# Variants of an antibody Fv against the EqxS carrier domain

Target, the carrier domain of equisetin synthetase EqxS from Fusarium heterosporum: EILTPSEQRLSELWRRVLPLDPGTLTHESDFFLIGGNSILLVKLQTLLRQVSWTAPKLVTLMGSSTLGAMAGVLEDCG

Starting Fv: VH: EVTLKESGPALVKPTQTLTLTCTFSGFSLSTIIIGVGWIRQPPGKALEWLANIAFDDSKAYNPSLKNRLTISKDTSKNQVVLTMTNMDPVDTATYYCARSYLLSTDVWGQGTMVTVSS VL: DIQMTQSPSSLSASVGDRVTITCLASEDISFFLAWYQQKPGKAPKLLIYAADVLESGVPSRFSGSGSGTDYTLTISSLQPEDFATYYCQQLYGNDYTFGGGTKVEIK

A model of the two together, with the target as the first chain:
Amino acid sequence: EILTPSEQRLSELWRRVLPLDPGTLTHESDFFLIGGNSILLVKLQTLLRQVSWTAPKLVTLMGSSTLGAMAGVLEDCG
Amino acid sequence: EVTLKESGPALVKPTQTLTLTCTFSGFSLSTIIIGVGWIRQPPGKALEWLANIAFDDSKAYNPSLKNRLTISKDTSKNQVVLTMTNMDPVDTATYYCARSYLLSTDVWGQGTMVTVSS
Amino acid sequence: DIQMTQSPSSLSASVGDRVTITCLASEDISFFLAWYQQKPGKAPKLLIYAADVLESGVPSRFSGSGSGTDYTLTISSLQPEDFATYYCQQLYGNDYTFGGGTKVEIK
């Protein structure tokens, strides 16, 4: 129910990438089910590299498409 | 609890190289979402970002100072080191080490005052 | 290179006043902006990230707004502990520049 600090921050990047406001995001929200696609995932990867100076590989992001799983990737370095 | 502490000389002569060490605890520089960097503030003046380093040794430098700055890390000691060459009296400032946490600089050290004078 | 123009550079206000501080970016920074509070002799403290998200533990009288190039920090009812200098920082460009600061003083 309550997002972790990493999920909260990542959700702000999702909101900047997604074309429509996704509303309330949860740990289980899936990037692809709420309007994301592979083109937008590339944009997300680019934003991550911009704000963190590095980013996960695209295939890793695709495989961890929920907010919680993707935040876990960012915390686990791969 | 996350903490960062700056150490280094309080006084540097013009033309010398400044070396500052940031020792941090309560987190590891081991993930994408966390970085460590340096910001300075001349007395009575605004903050100026200097450099950041990520866990994989990716680095970013203030473009106006990049020829004078080097940032490095020692992960085993939880330390980040900044060197700044050719110091000048205008570089007199408080130097802060700080943690970057996606979209923010969320924890700052107390700062260390460095004076550059003959 | 992204310049941040912060205004005003200083202001005087009374306890209970609504205070508005603005930052103008030289190009679109897409909500990648943070606000910090700094008291004399202390390190800055994060207040707001992503333009409008309040950091945990920061009082709800602080709020952020804006988009594109224009961003605003608002203190809805100024308290004695809010007299400080405030800085914005853009985190979109490669230079991560700060605004020049706004000193909020007691009237």
């Amino acid at each position: 129910e309550i997002l972790t600090p990493s999920e909260q921050r990542l959700s702000e990047l999702w909101r900047r990438v997604l074309p429509l406001d996704p509303g309330t995001l949860t740990h289980e929200s899936d990037f692809f089910l709420i309007g994301g696609n592979s083109i937008l995932l590339v944009k997300l990867q680019t934003l991550l590299r911009q704000v963190s100076w590095t980013a996960p590989k695209l295939v890793t992001l695709m495989g961890s498409s929920t907010l919680g799983a993707m935040a876990g990737v960012l915390e686990d370095c791969g | 609890e996350v903490t960062l502490k700056e150490s280094g000389p309080a006084l540097v002569k013009p033309t010398q190289t400044l070396t500052l060490t940031c020792t941090f605890s309560g987190f590891s520089l081991s993930t994408i979402i966390i970085g460590v960097g340096w910001i300075r503030q001349p007395p009575g003046k605004a903050l100026e970002w200097l450099a950041n380093i990520a866990f994989d040794d990716s680095k970013a430098y203030n473009p106006s100072l990049k020829n004078r700055l080097t940032i490095s890390k020692d992960t085993s000691k939880n330390q980040v080191v900044l060197t700044m060459t050719n110091m000048d009296p205008v570089d007199t400032a408080t130097y802060y080490c700080a943690r970057s946490y996606l979209l923010s600089t969320d924890v700052w050290g107390q700062g260390t005052m460095v004076t550059v004078s003959s | 290179d992204i310049q941040m123009t912060q205004s005003p550079s200083s202001l005087s206000a009374s306890v209970g006043d609504r205070v508005t501080i603005t930052c103008l970016a030289s190009e679109d920074i897409s909500f990648f902006l943070a606000w910090y509070q700094q008291k004399p002799g202390k390190a800055p403290k994060l207040l707001i990230y992503a333009a409008d998200v309040l950091e945990s533990g920061v009082p709800s009288r602080f709020s952020g707004s804006g988009s594109g190039t224009d961003y605003t920090l608002t203190i809805s009812s100024l308290q004695p502990e809010d007299f400080a200098t405030y800085y914005c920082q853009q985190l979109y460009g490669n230079d991560y520049t700060f605004g020049g600061g706004t000193k909020v003083e007691i009237k």

All structures were computed, and every effect on binding was a prediction drawn from the modelled interface, not a measurement. Numbering runs sequentially along each chain. Binder residues are marked heavy or light, and unmarked residues belong to the target.

The site combined a helical surface with neighbouring loop residues. Heavy Y101, L102 and S104 of CDR-H3 hydrogen-bonded to target R9, which also met light Y49 and light E55. Heavy L102, heavy L103 and light F32 covered a hydrophobic patch around L13 and V51. CDR-H2 lay against W53 and T54, while CDR-H1 reached L74 and E75. Each mutant was compared with the incumbent, the best design up to that point.

## 1. Heavy Y101Q, heavy S104Y and light F32W

The mutant carrying heavy Y101Q, heavy S104Y and light F32W was predicted to bind far less avidly than the starting design. Heavy Y101 had hydrogen-bonded to S6 and R9, heavy S104 had bonded to R9, and light F32 had covered L13, L47 and V51. The mutant could not be placed reliably on the target, and no single edit could be blamed.

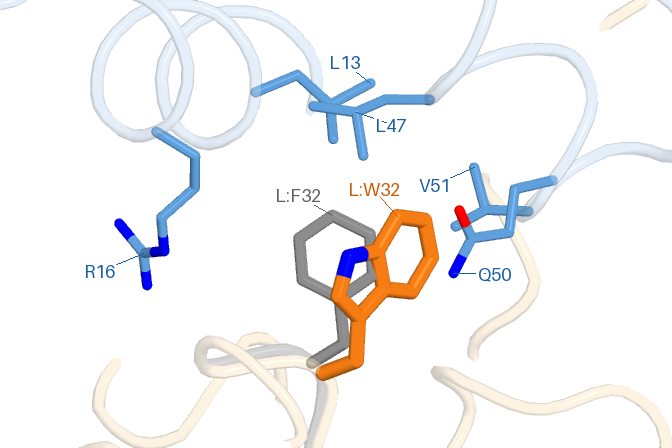
Light F32W near L13, L47 and V51, with the old side chain gray, the new one orange and target residues blue. Only one of the repeated predictions is pictured each time, with dashes for its possible hydrogen bonds; some don't hold up in repeat predictions, and the text doesn't count them.

## 2. Heavy D106W

Heavy D106W greatly weakened predicted affinity. This CDR-H3 aspartate had only grazed R9, yet its replacement left no dependable model of the complex. So slight a contact did not explain the loss, although exchanging a negative charge for a bulky ring near the arginine may have contributed.

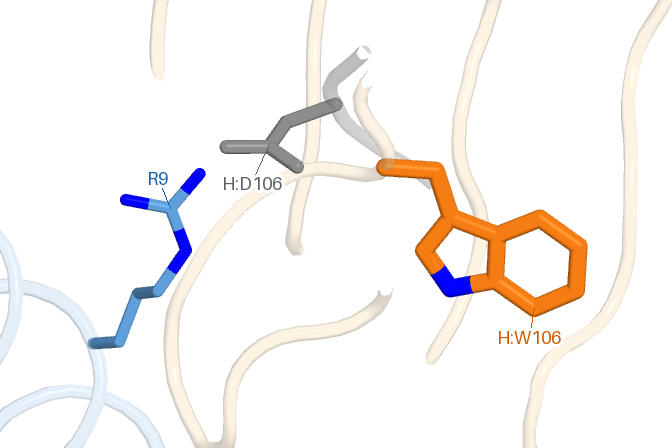
Heavy D106W beside target R9.

## 3. Heavy T31Y

The heavy T31Y substitution sharply reduced computed affinity. The threonine had rested against E75, and with tyrosine the binding geometry became uncertain. This part of CDR-H1 may have had too little room for an aromatic ring.

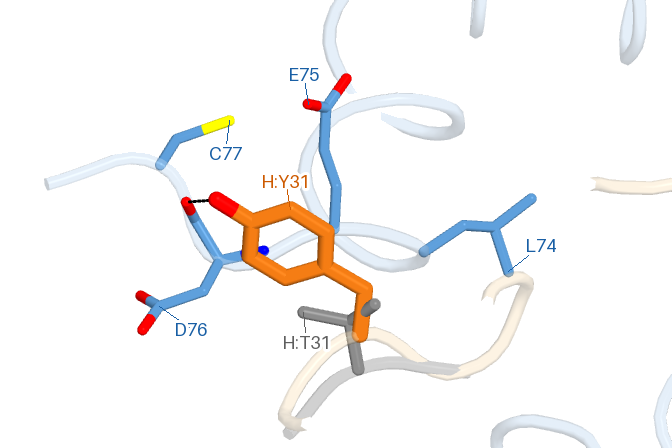
Heavy T31Y with target L74, E75, D76 and C77.

## 4. Heavy T31S

Put simply, heavy T31S was predicted to make the binder stick more tightly, and this mutant became the incumbent. Serine kept the E75 contact, although heavy I33 lost its backbone hydrogen bond with L74. The contacts did not account for the gain, but together with the tyrosine result it suggested a preference for a small side chain.

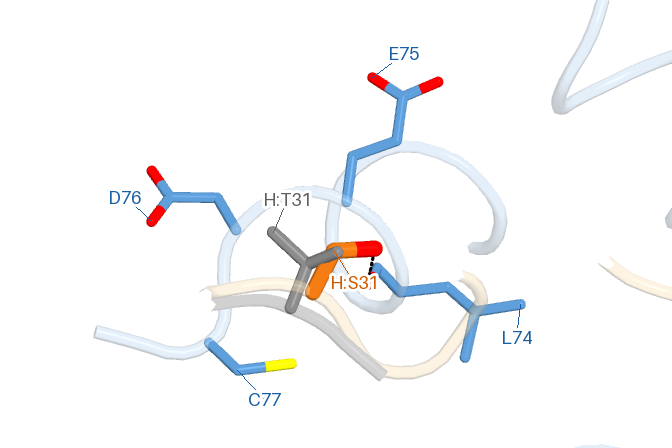
Heavy T31S beside the target segment from L74 to C77.

## 5. Light E55S

For light E55S, the computed binding verdict was strongly unfavorable. The CDR-L2 glutamate had formed a salt bridge with R9, which a short, neutral serine could not reproduce. The mutant had no reliable placement, so the lost charge pairing remained an inferred cause.

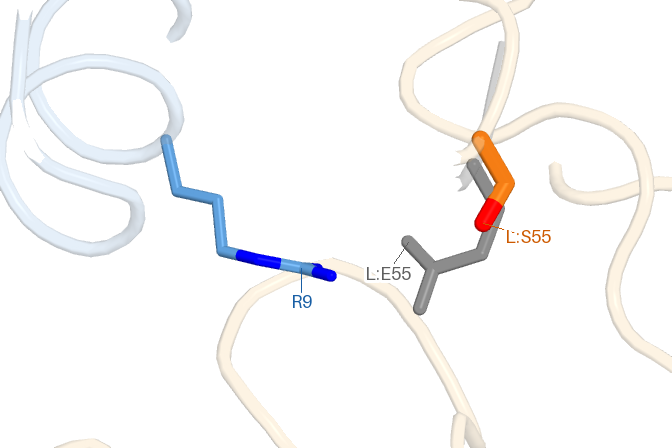
Light E55S and target R9.

## 6. Light Y49N

Light Y49N was expected to disfavor complex formation heavily. Although a framework residue, the tyrosine had lain against R9, and the mutant gave no trustworthy bound structure. Asparagine probably offered too little surface to support the long arginine side chain.

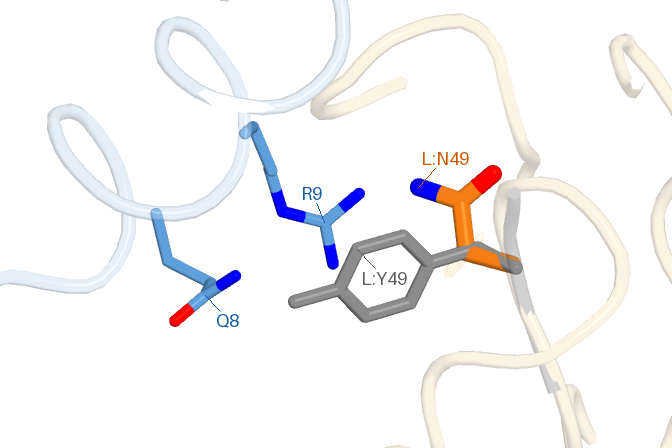
Light Y49N near target Q8 and R9.

## 7. Heavy F55H, Y101D and L102F

The heavy F55H, Y101D and L102F mutant was predicted to bind less avidly than the incumbent. Heavy H55 kept the contact with C77 but not T54. Heavy D101 formed a salt bridge with R9 but gave up the tyrosine's P5 contact and its hydrogen bonds to S6 and R9. Heavy F102 still touched R9, L13 and V51, without the backbone bond to R9.

Elsewhere, heavy D106 also paired with R9, and heavy D56 let go of T54. The added charge pairs apparently did not repay the lost hydrogen bonds and packing, though the edits could not be judged separately.

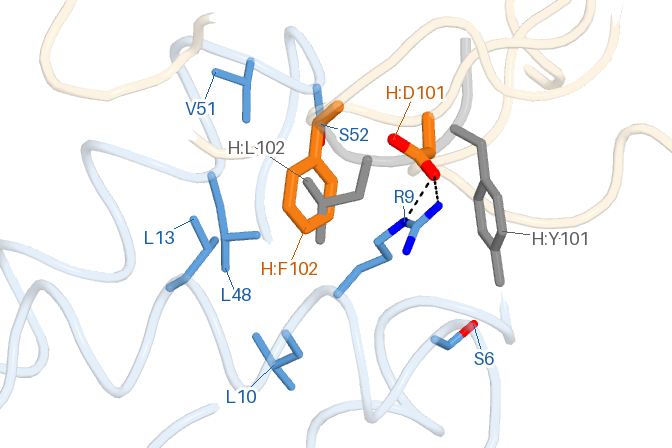
Heavy L102F and Y101D with target S6, R9, L13 and V51.

## 8. Heavy F55Y, heavy D56H and light F31Q

Together, heavy F55Y, heavy D56H and light F31Q severely weakened modelled affinity. In the incumbent, heavy F55 touched T54 and C77, heavy D56 hydrogen-bonded to T54, and light F31 leaned on R16. The mutant's position was unresolved, so the damage could have arisen in CDR-H2, CDR-L1 or both.

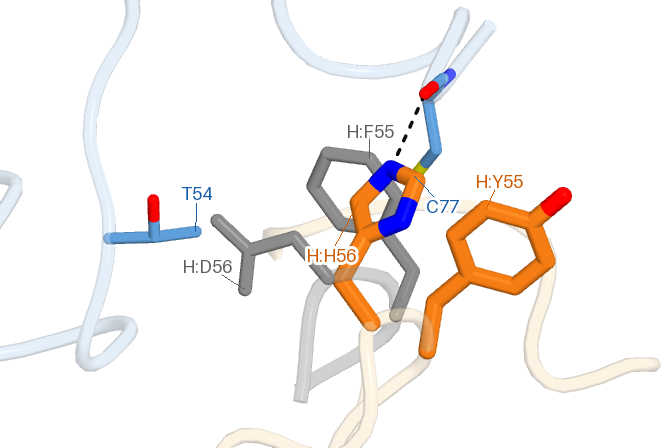
Heavy F55Y and D56H beside target T54 and C77.

## 9. Light Y49W

The light Y49W substitution reduced predicted affinity. Tryptophan kept the R9 contact and extended to E12, while light D52 gained a salt bridge with R16. However, light A50 lost E12, light F32 lost L13 and heavy S100 lost W53. The larger ring seemed to fit only at the expense of packing elsewhere.

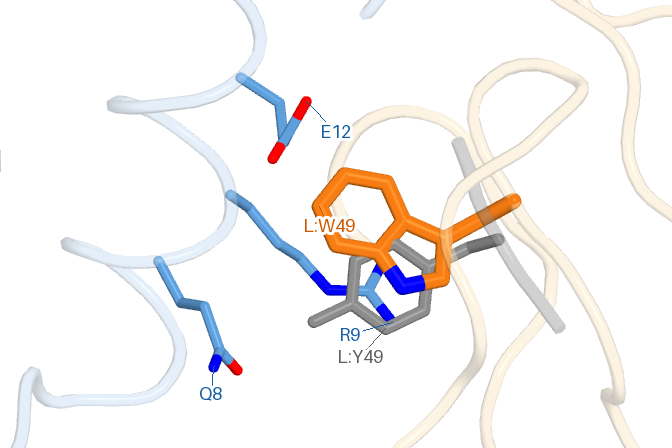
Light Y49W with target Q8, R9 and E12.

## 10. Light Y49F

Light Y49F was predicted to make the binder stick far less tightly. Phenylalanine retained the ring that had supported R9, yet no credible complex emerged. This implicated the tyrosine hydroxyl, although no hydrogen bond from it to the target had been seen. A large ring bearing a polar group may have been needed, which would fit tryptophan's milder loss compared with asparagine and phenylalanine.

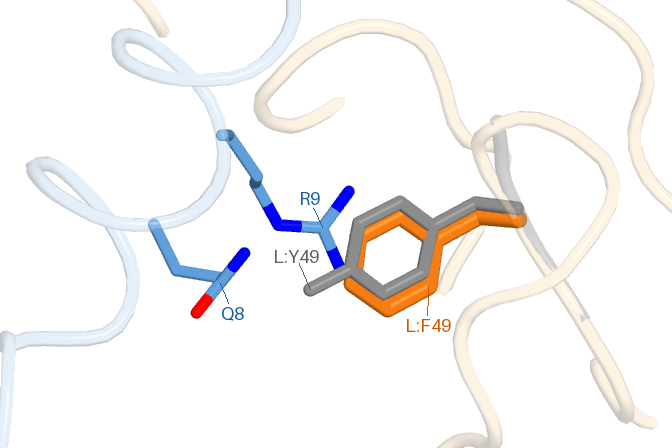
Light Y49F next to target Q8 and R9.

## 11. Heavy L102Q

For heavy L102Q, the predicted effect on binding was very unfavorable. Leucine had nestled against R9, L13 and V51 while its backbone hydrogen-bonded to R9. The mutant's contacts could not be established, but a polar amide was probably a poor match for this hydrophobic patch.

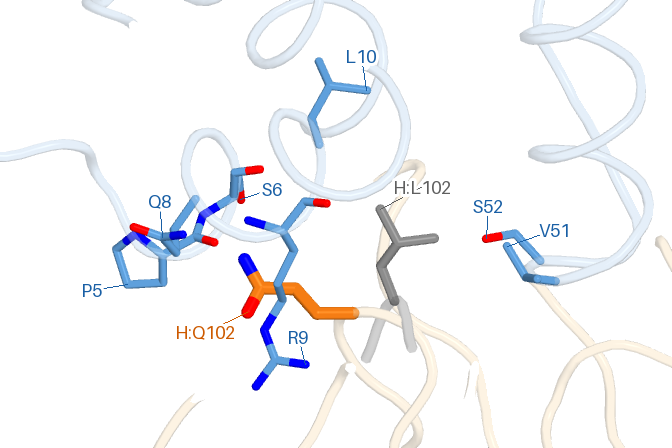
Heavy L102Q among target S6, R9, L10 and V51.

## 12. Heavy I32Y

Heavy I32Y was expected to favor complex formation strongly, and it joined heavy T31S in the new incumbent. Like isoleucine, tyrosine contacted T54, A55, P56, L74 and C77 and kept the backbone hydrogen bond with L74, though a backbone bond to S52 disappeared. Heavy A54 gained contact with T54, and heavy Y101 added packing against S6. The broader ring may have filled the space between the target loop and L74 more completely.

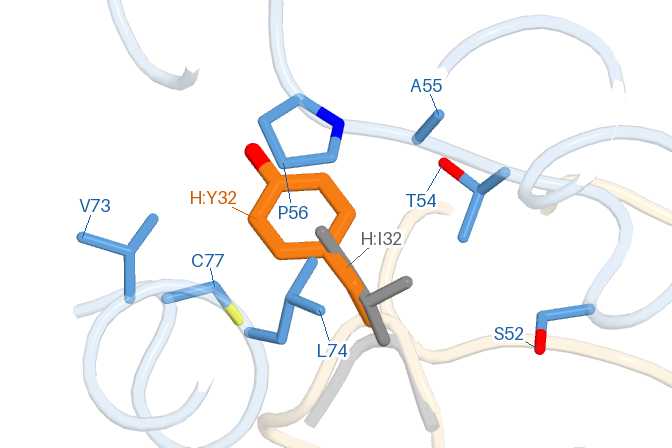
Heavy I32Y with target T54, A55, P56, L74 and C77.

## 13. Heavy D56N, heavy L102Y and light F32L

The mutant combining heavy D56N, heavy L102Y and light F32L was predicted to bind less avidly than the incumbent. Heavy N56 preserved the hydrogen bond to T54. Heavy Y102 reached L10 and L74 and bonded to S6, but lost L48 and the backbone bond to R9, while heavy Y101 lost a bond to S6. Light L32 held L47 and V51 but no longer reached L13 or R16. Competition for S6 and thinner coverage of L13 were both plausible causes, and neither was isolated.

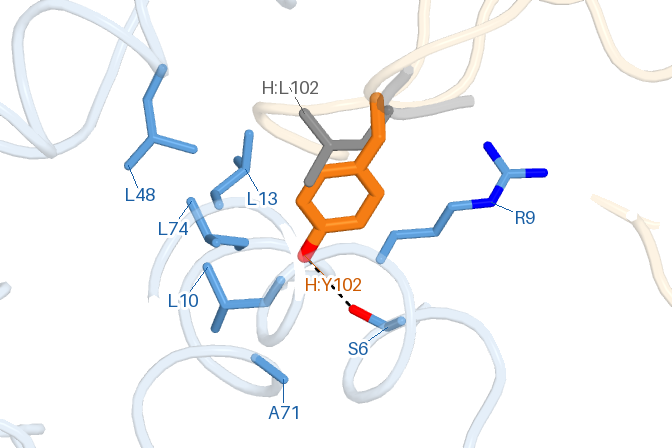
Heavy L102Y among target S6, R9, L10, L13 and L74.

## 14. Heavy I33Y

Heavy I33Y weakened computed affinity. Isoleucine had touched only L74, whereas tyrosine also met S6 and E75 and hydrogen-bonded to the S6 backbone. Despite these and other gains, heavy S30 lost its backbone bond with C77, heavy S31 lost its bond to L74, and heavy Y101 lost packing against S6. The ring may have displaced its neighbours from more valuable interactions.

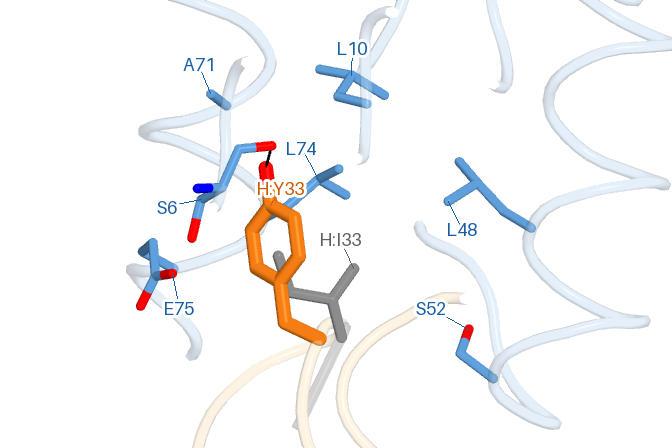
Heavy I33Y near target S6, L74 and E75.

## 15. Heavy A60V, light S30A and light F31D

The heavy A60V, light S30A and light F31D substitutions enhanced predicted affinity, and all were carried forward. Heavy V60 kept the W53 contact with a larger hydrophobic group, and nearby heavy S58 gained a hydrogen bond to the W53 backbone, although heavy D56 lost packing against T54.

Light A30 still touched R16 but lacked the serine's hydrogen bond, and light D28 formed a salt bridge with that arginine. Light D31, like the incumbent's phenylalanine, made no consistent target contact. The gain could have come from a closer fit at W53, a more acidic environment for R16, or both.

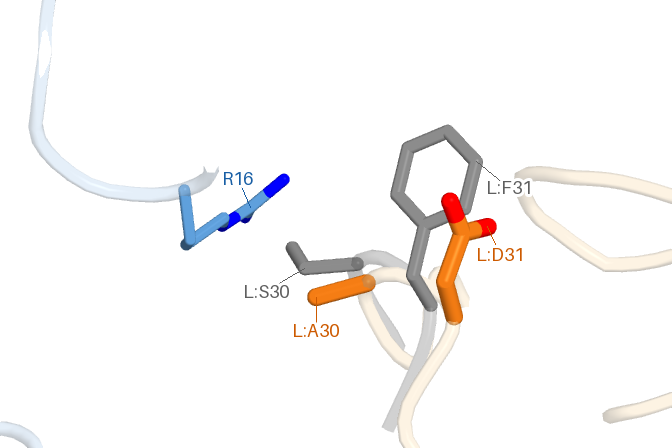
Light S30A and F31D beside target R16.

## The final design and the target's preferences

The best design carried heavy T31S, I32Y and A60V with light S30A and F31D. It was predicted to bind far better than the start, and its interface was modelled with confidence.

Final Fv: VH: EVTLKESGPALVKPTQTLTLTCTFSGFSLSSYIIGVGWIRQPPGKALEWLANIAFDDSKVYNPSLKNRLTISKDTSKNQVVLTMTNMDPVDTATYYCARSYLLSTDVWGQGTMVTVSS VL: DIQMTQSPSSLSASVGDRVTITCLASEDIADFLAWYQQKPGKAPKLLIYAADVLESGVPSRFSGSGSGTDYTLTISSLQPEDFATYYCQQLYGNDYTFGGGTKVEIK

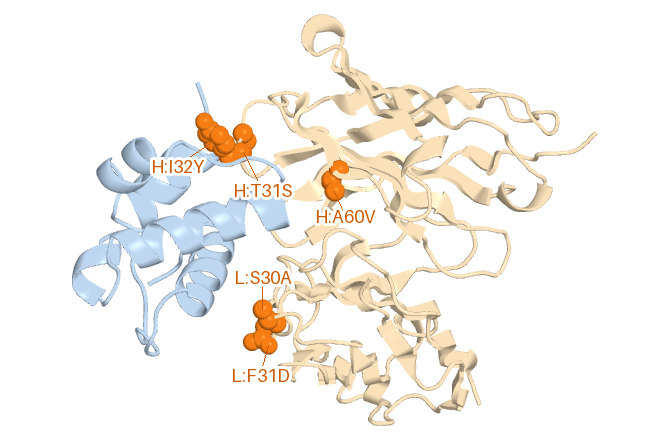
The final complex, with the target pale blue, the binder pale orange and side chains that differ from the start as orange spheres.

Around target R9, the predictions favored keeping heavy Y101, L102 and S104 for hydrogen bonding, with tyrosine at light 49 for support. They also favored retaining acidic light E55 and heavy D106, although neither was a clear contact in the final model. The L13 and V51 patch was best served by hydrophobic heavy L102 and light F32, though only the leucine was tested alone.

Near L74, the preferred CDR-H1 had a small serine at heavy 31, an aromatic tyrosine at heavy 32 and an aliphatic isoleucine at heavy 33. Target W53 and T54 were held by packing from heavy F55, heavy V60 and light Y96 and by hydrogen bonds from heavy D56 and S58, while R16 paired with acidic light D28. Support for heavy V60, light A30 and light D31 applied only to the group.

The predictions argued against tyrosine at heavy 31 or 33, tryptophan at heavy 106, a polar amide at heavy 102, removal of the charge at light 55 and every tested replacement of light Y49. They also disfavored larger side chains that won new contacts while disrupting the hydrogen bonds and packing already in place.